A polar protein surface poses a particular problem for recognition. Its charged and hydrogen-bonding groups are already well served by water, so a binder must repay each one it covers with a suitable partner while also fitting the nonpolar groups in between. Here the surface belongs to a bacterial RNase H type-1 domain-containing protein, and the binder is a helical miniprotein of 90 residues.

Target sequence: MQWYINVDGASSGNPGRSGAGVVARDKDGLIILTRSVFLGEMTNNMAEYEALLIALNDAVQNSVKDVTVYTDSQLVANQINGLYKIKNTTLFQYVKKIKQTAGNFNHFAIHYIPREKNREADKLAKDAILKG

Starting binder sequence: QIITLTEAEAQAFLESVRRRARARLTATAAESRGPPDMDARLVAVIEELRVEMLAEFGAEMKKYDEVPDDFEERFFETLDDLDREFFDPV

Predicted starting complex, target first:
Amino acid sequence: MQWYINVDGASSGNPGRSGAGVVARDKDGLIILTRSVFLGEMTNNMAEYEALLIALNDAVQNSVKDVTVYTDSQLVANQINGLYKIKNTTLFQYVKKIKQTAGNFNHFAIHYIPREKNREADKLAKDAILKG
Amino acid sequence: QIITLTEAEAQAFLESVRRRARARLTATAAESRGPPDMDARLVAVIEELRVEMLAEFGAEMKKYDEVPDDFEERFFETLDDLDREFFDPV
């Protein structure tokens, strides 16, 4: 089973009130699940990582083996794909946790996409801030 | 021996990235007579710049054992600021 997942973290300030948006689709483009989750107070980058972690945990709980993620955070995509040593200890712990969770999959990939291509996840993240 | 990127050097690198990227986007904008194909060209150029500047950032990171904790975050904020400047002006 393959999931294609758009994720977004949003914050009202940095740090500020934060939300996570997740949209998961199958290979045919059918929406399988959405998430709109209030995260409390955190930085923009922490919210991006929390949204990713929610998405991966949902995939694990549904016994998904092949996961592709799309994020509009170039930082998150860069850090997960492992091009350089991560100096920020908080973000390093997020990367470790993401890689541990992704170890449950047969295939895991994460790709940067421009913000205008990630509007569904962005709306869910912002809606979560309003409702929290 | 520990080789450390100072705050002043990190700021200078980020300013150089911004200056060079802005010059190229401005030159692209100046070559066009109409806004719709200008937007398509600017989108293409900023994505090219993103790739090139990621490579430069990676090379810069490899020169040092230590960098400011927020250096990577500031680099990507620099790219995001340029995107907003040329594609979300109002």

Every structure and every shift in binding described here comes from computation, not experiment. Each trial alters the best design so far, called the reference, and is judged against it.

## Trial 1: Positions 50 and 76

Our model suggests that changing Arg50 to Val in the binder's second helix and Phe76 to Arg in its third hinders recognition of the target. Neither this variant nor the starting design can be placed reliably on the target, so contacts offer no explanation. The starting design remains the reference.

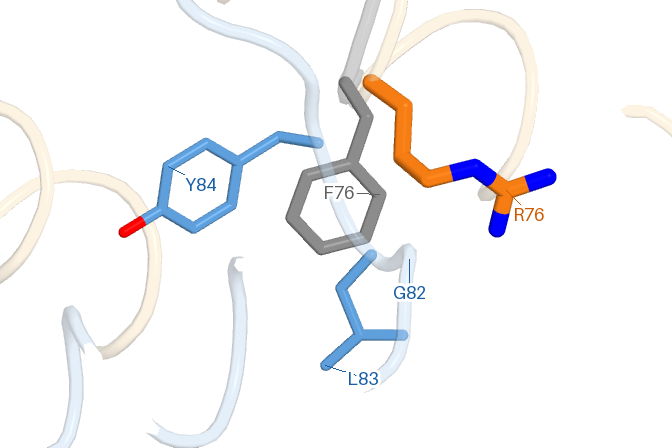
Phe76 to Arg near target Gly82, Leu83 and Tyr84, with the old binder laid onto the new pose, the old side chain gray, the new one orange and target residues blue. Only one of the repeated predictions is pictured each time, with dashes for its possible hydrogen bonds; a bond that most other predictions lack is treated as absent in the text.

## Trial 2: Positions 50 and 61

Two changes are made to the second helix: Arg50 to Met and Met61 to Gln. The predicted outcome for binding is a decline. The binder's placement is again too uncertain to interpret, and both changes are dropped.

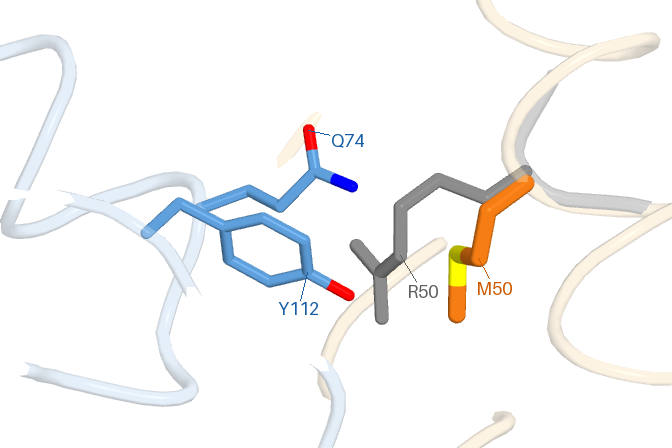
Arg50 to Met near target Gln74 and Tyr112, with the old binder superimposed on the new pose.

## Trial 3: Position 39

Relative to the reference, Asp39 to Arg is predicted to favor complex formation greatly. The binder now takes up a defined position, with Arg39, on the second helix, forming a salt bridge to Glu116 in a target loop. An aspartate here would probably repel that glutamate, and the new attraction appears to outweigh the nearby like charge of target Arg119. This variant becomes the reference.

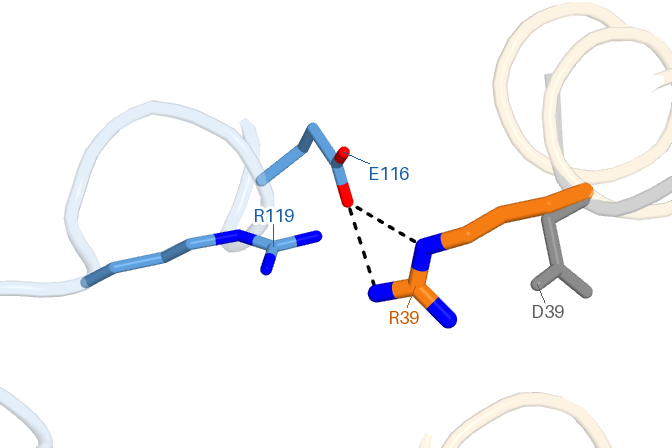
Asp39 to Arg near target Glu116 and Arg119, with the old binder superimposed on the new pose.

## Trial 4: Positions 65 and 83

Asp65 to Trp with Asp83 to Trp registers as a computed regression from the reference. Binder position 65, in the loop between the second and third helices, goes from having no steady partner to grazing target Lys87. On the third helix, position 83 trades a salt bridge with target Arg115 for a faint contact with target Gln74.

The binder gains contacts elsewhere with target Asn78 and Lys87, but its Glu47 releases target Tyr112 and Pro114. The large rings seem to offer little in return, though neither is tested alone. Both changes are dropped.

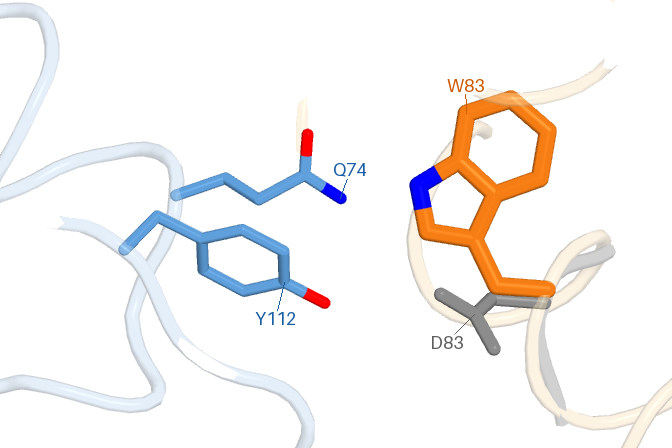
Asp83 to Trp near target Gln74 and Tyr112, with the old binder superimposed on the new pose.

## Trial 5: Positions 76 and 88

The modelled outcome of Phe76 to Leu with Asp88 to Ser is a much less stable complex. Leucine lies against target Gln74, Leu75 and Asn78, as phenylalanine does in the reference. In the binder's tail, Ser88 gives up a salt bridge to target Arg115 and only brushes target Lys126.

Binder Asp80 gains hydrogen bonds to target Ser73 and the Gln74 backbone, while binder Glu47 and Glu72 lose hold of target Tyr112 and Leu75, respectively. The missing charge, the smaller nonpolar surface or both could be responsible. The reference stands.

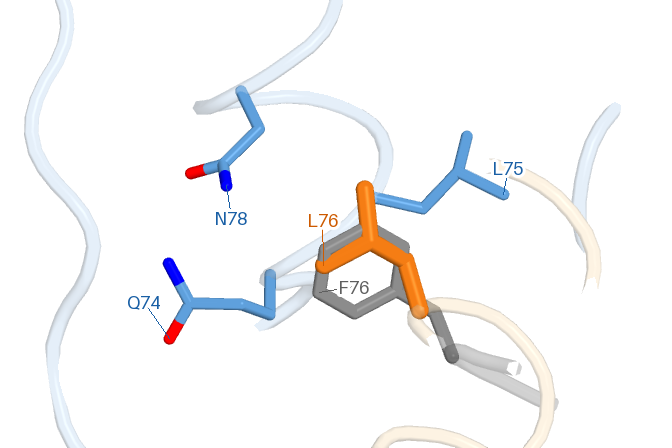
Phe76 to Leu beside target Gln74, Leu75 and Asn78.

## Trial 6: Positions 54 and 77

Our model suggests that Leu54 to Asn with Glu77 to Asp enhances recognition. On the second helix, position 54 exchanges packing against target Tyr84 for hydrogen bonds to it, including one involving backbone. On the third, position 77 goes from skimming target Asn14 to hydrogen bonding with target Asn45. Short polar side chains appear to suit these partners, though their separate contributions are unknown. Both are carried forward.

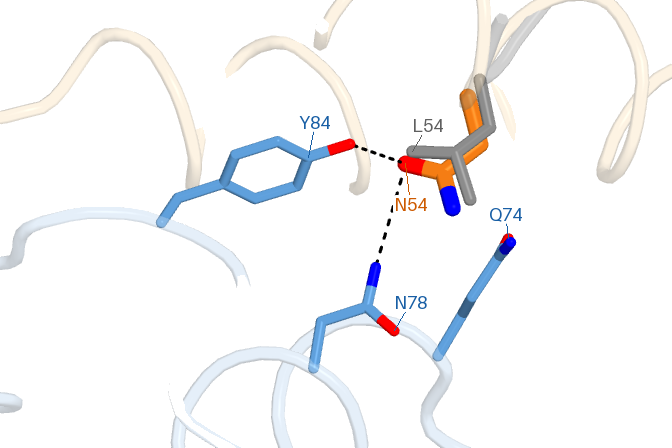
Leu54 to Asn beside target Gln74, Asn78 and Tyr84.

## Trial 7: Position 87

A change is made at the end of the third helix: Phe87 to Thr. The predicted outcome for binding is an improvement. The phenyl ring rests against target Glu116, whereas threonine hydrogen bonds to target Arg115. A small hydroxyl-bearing residue plausibly suits this charged loop better than a nonpolar ring, which displaces water without replacing its hydrogen bonds. Thr87 joins the reference.

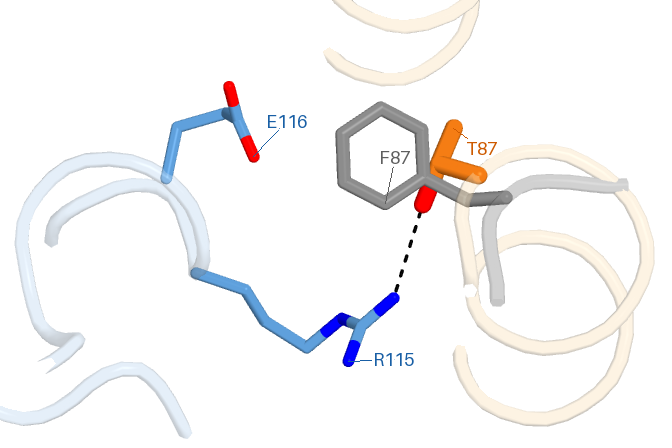
Phe87 to Thr beside target Arg115 and Glu116.

## Trial 8: Positions 50 and 77

Relative to the reference, Arg50 to Gln with Asp77 to Ser is expected to disfavor complex formation strongly. Binder Arg50 lies against target Gln74 and Tyr112 and hydrogen bonds to both. Glutamine keeps the packing but bonds only to the tyrosine, while binder Ser77 preserves the bond to target Asn45.

The whole binder also shifts. Despite some new contacts, its Glu47 leaves target Tyr112, its Glu72 leaves target Leu75, and its Arg84 approaches the like charge of target Arg115. The long arginine at 50 may help fix the pose, but the lost charge at 77 could also matter. Neither change is kept.

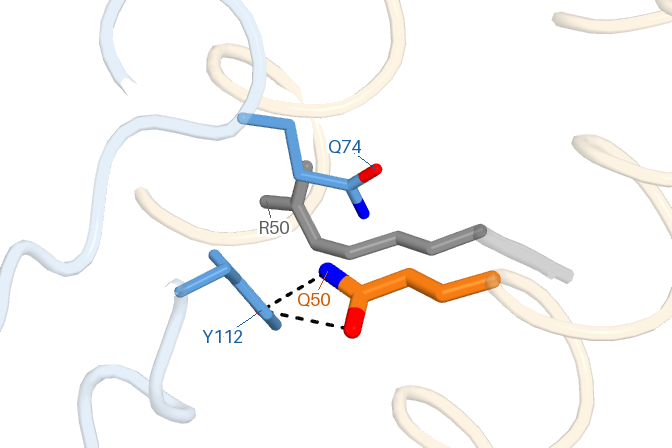
Arg50 to Gln beside target Gln74 and Tyr112.

## Trial 9: Positions 58 and 72

Gly58 to Ala with Glu72 to Val registers as a computed improvement on the reference. Position 58, on the second helix, only grazes target Tyr84 in either form, though alanine generally steadies a helix. On the third helix, Val72 keeps the glutamate's packing on that tyrosine but gives up contact with target Leu75 and a hydrogen bond to target Gln79.

Elsewhere, binder Asn54 gains a hydrogen bond to target Gln74, and binder Val67 a backbone bond to target Lys87. Binder Glu73 settles against target Asn88 and loses a bond to target Asn45, and binder Phe76 leaves target Asn78. The gain may reflect helix stability or this adjusted fit. Both changes are carried forward.

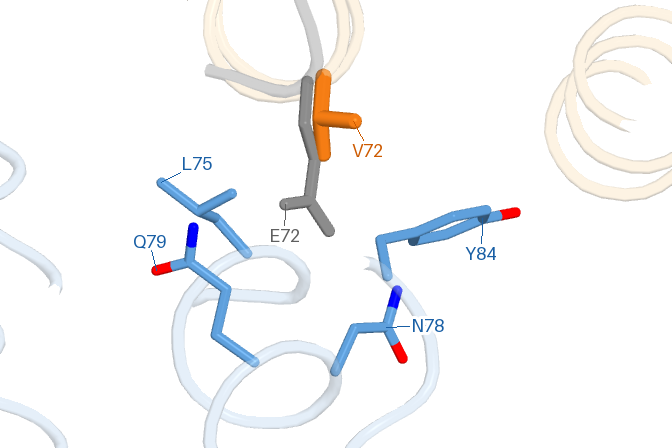
Glu72 to Val beside target Leu75, Asn78, Gln79 and Tyr84.

## Trial 10: Position 76

The modelled outcome of Phe76 to Tyr is a complex of about the same stability. Both rings lie against target Gln74 and Leu75. Tyrosine adds a hydrogen bond to target Asn78 but loses packing on target Tyr84, apparently an even trade. Phe76 stays.

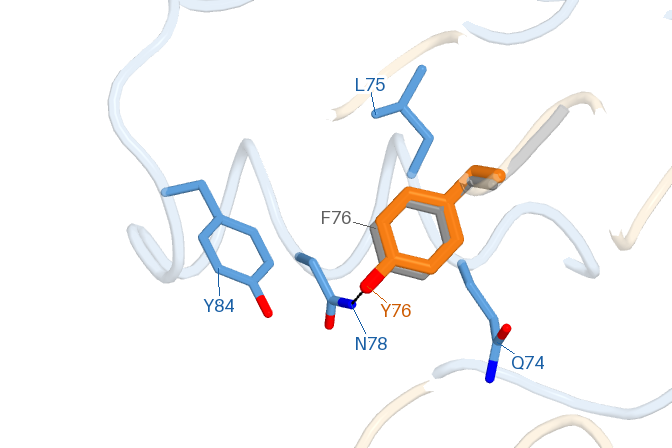
Phe76 to Tyr beside target Gln74, Leu75, Asn78 and Tyr84.

## Trial 11: Position 66

Our model suggests that Glu66 to Trp hinders recognition. In the binder's loop, glutamate forms a salt bridge with target Lys87, which tryptophan scarcely reaches. The cost could lie in the lost ion pair or in a bulky ring left with little to rest on, and this trial alone cannot separate the two. The change is dropped.

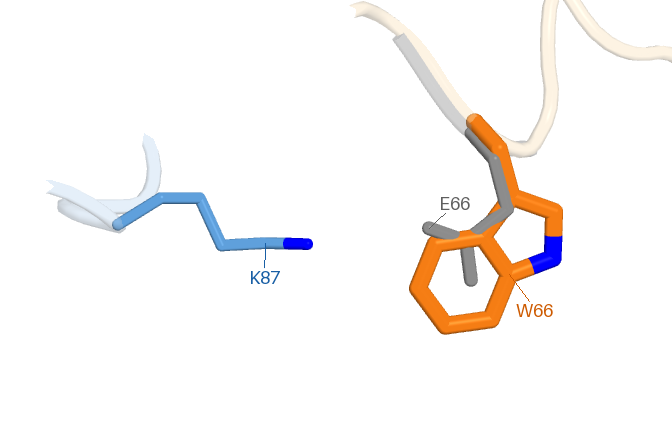
Glu66 to Trp beside target Lys87.

## Trial 12: Position 43

A change is made to the second helix: Val43 to Leu. Predicted binding is essentially unaltered. Either side chain sits against target Glu116, so the extra carbon seems to fit without adding anything useful. Val43 stays.

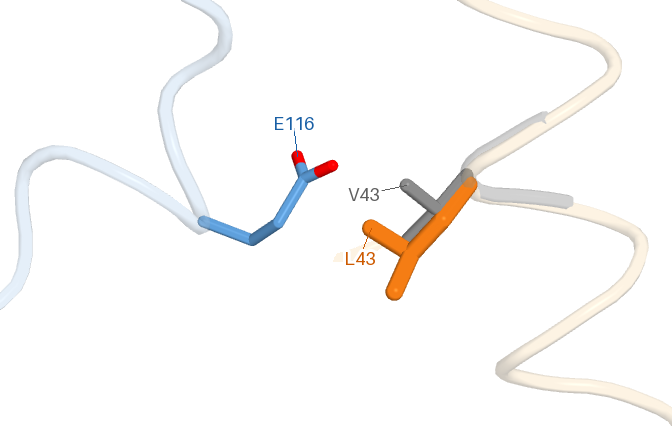
Val43 to Leu beside target Glu116.

## Trial 13: Position 83

Relative to the reference, Asp83 to Ala is predicted to disfavor complex formation sharply. Aspartate both packs against target Arg115 and forms a salt bridge with it, whereas alanine makes only a backbone hydrogen bond. Binder Glu47 also comes near the like charge of target Glu116. This isolated change suggests that the target's arginine needs an acidic neighbor here, and Asp83 stays.

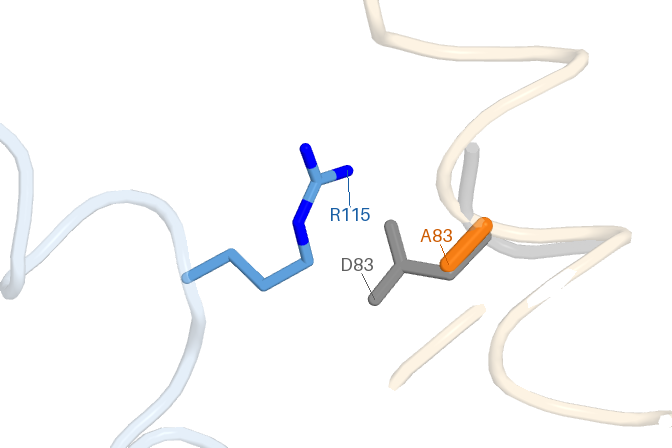
Asp83 to Ala beside target Arg115.

## Trial 14: Position 66

Glu66 to Asp registers as no appreciable change in computed binding. The shorter acid still makes the salt bridge to target Lys87, perhaps because the loop and the lysine can both adjust. The reference stands.

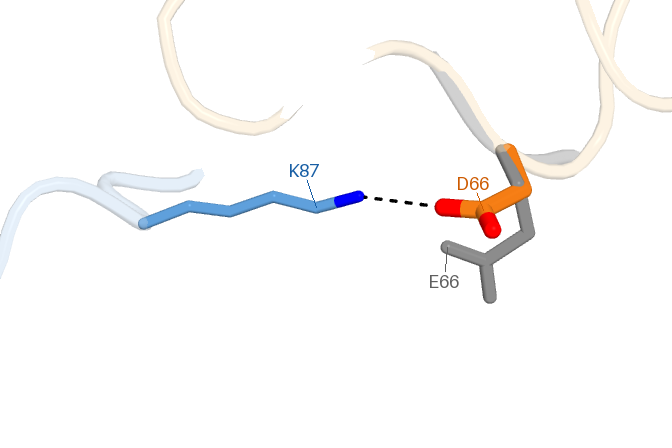
Glu66 to Asp beside target Lys87.

## Trial 15: Position 67

The modelled outcome of Val67 to Ser is a less stable complex. This binder loop residue keeps its backbone hydrogen bond to target Lys87, so the contacts do not explain the decline. Branched valine may help hold the loop in shape, and it is retained.

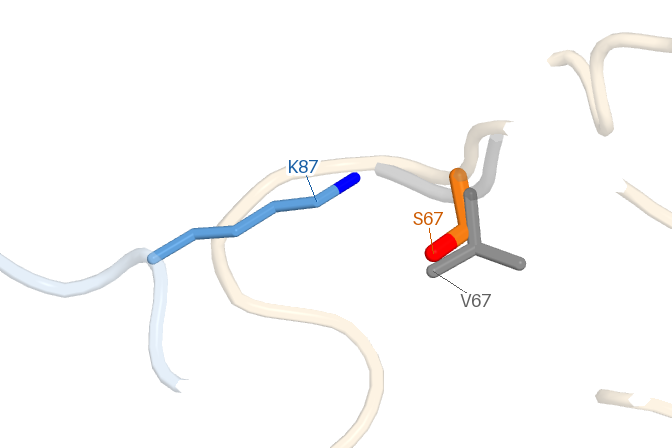
Val67 to Ser beside target Lys87.

## Trial 16: Positions 60 and 83

Our model suggests that Glu60 to Val with Asp83 to Glu leaves recognition about the same. Position 60, on the second helix, has no lasting target contact in either form. Binder Glu83 still lies against target Arg115 but lacks the salt bridge, and binder Arg50 loses its packing on target Tyr112. Unless Val60 masks a loss, a nearby negative charge and side-chain packing may suffice at 83 without an exact ion pair. Neither change is kept.

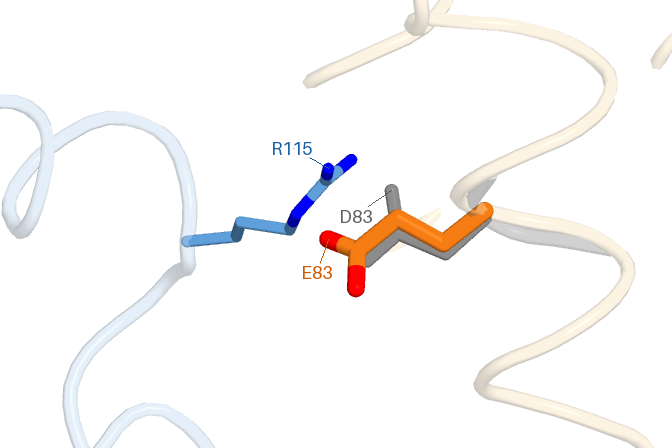
Asp83 to Glu beside target Arg115.

## Trial 17: Position 66

A change is made to the binder's loop: Glu66 to Gln. Binding is expected to stay about level. Glutamine loses the salt bridge to target Lys87 and finds no steady replacement. That ion pair therefore seems dispensable, and the decline with tryptophan more likely reflects its bulk or nonpolar character. Glu66 stays.

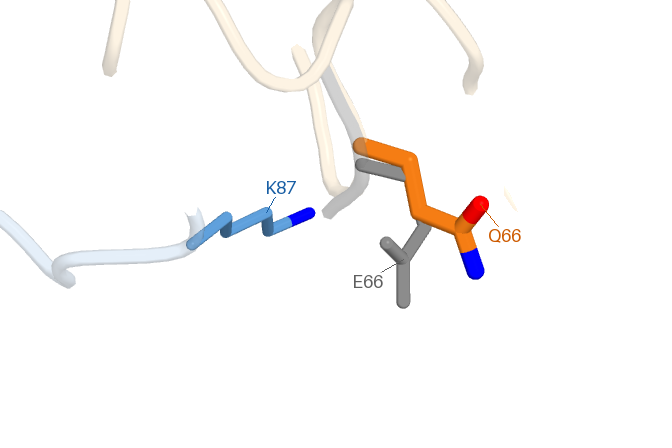
Glu66 to Gln beside target Lys87.

## Trial 18: Position 73

Relative to the reference, Glu73 to Ser is predicted to disfavor complex formation. From the third helix, glutamate stretches across target Leu75, Asn88 and Leu91 and hydrogen bonds to the asparagine. Serine keeps only the contact with target Leu75, probably because it is too short to span the patch. The change is dropped.

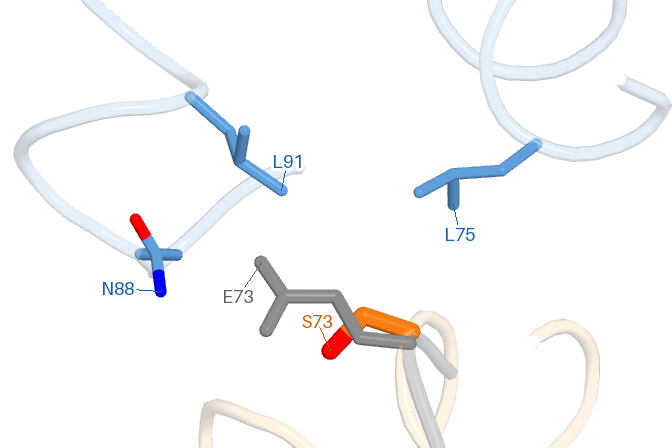
Glu73 to Ser beside target Leu75, Asn88 and Leu91.

## The overall best design and the target's preferences

The best design is the variant from trial 9, which ranks far above the start in predicted binding. It carries Asp39 to Arg, Leu54 to Asn, Gly58 to Ala, Glu72 to Val, Glu77 to Asp and Phe87 to Thr.

Final binder sequence: QIITLTEAEAQAFLESVRRRARARLTATAAESRGPPDMRARLVAVIEELRVEMNAEFAAEMKKYDEVPDDFVERFFDTLDDLDREFTDPV

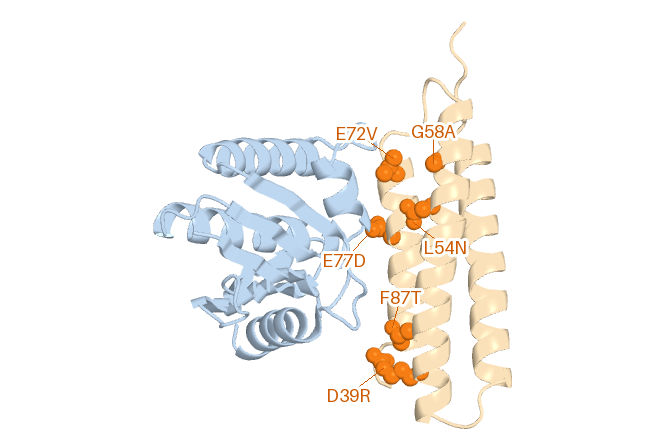
The whole final complex, with the target pale blue, the binder pale orange and the side chains that differ from the start as orange spheres.

The predictions favor, most clearly, complementary charges around the target loop bearing Arg115 and Glu116. On the binder, this means arginine at 39 facing the glutamate, with an acid at 83 and a small polar threonine at 87 facing the arginine. Binder Asp88 adds another salt bridge to that arginine, though its value is not isolated.

Around target Gln74, Leu75 and Tyr84, the favored binder mixes packing with hydrogen bonds. It has an aromatic ring at 76, either Phe or Tyr, and a long glutamate at 73, while its Phe57, Met61 and Val72 rest on the target's tyrosine. Binder Glu47 and Arg50 bond to target Tyr112, binder Arg50 and Asn54 to target Gln74, and binder Asp77 to target Asn45. Apart from positions 73 and 76, these preferences rest on paired changes or modelled contacts alone.

Beside target Lys87, the predictions favor valine over serine at binder position 67 and accept Glu, Asp or Gln at 66. They argue against an acid at 39, tryptophan at 66, phenylalanine at 87, and trimming the acids at 73 and 83 to small neutral side chains.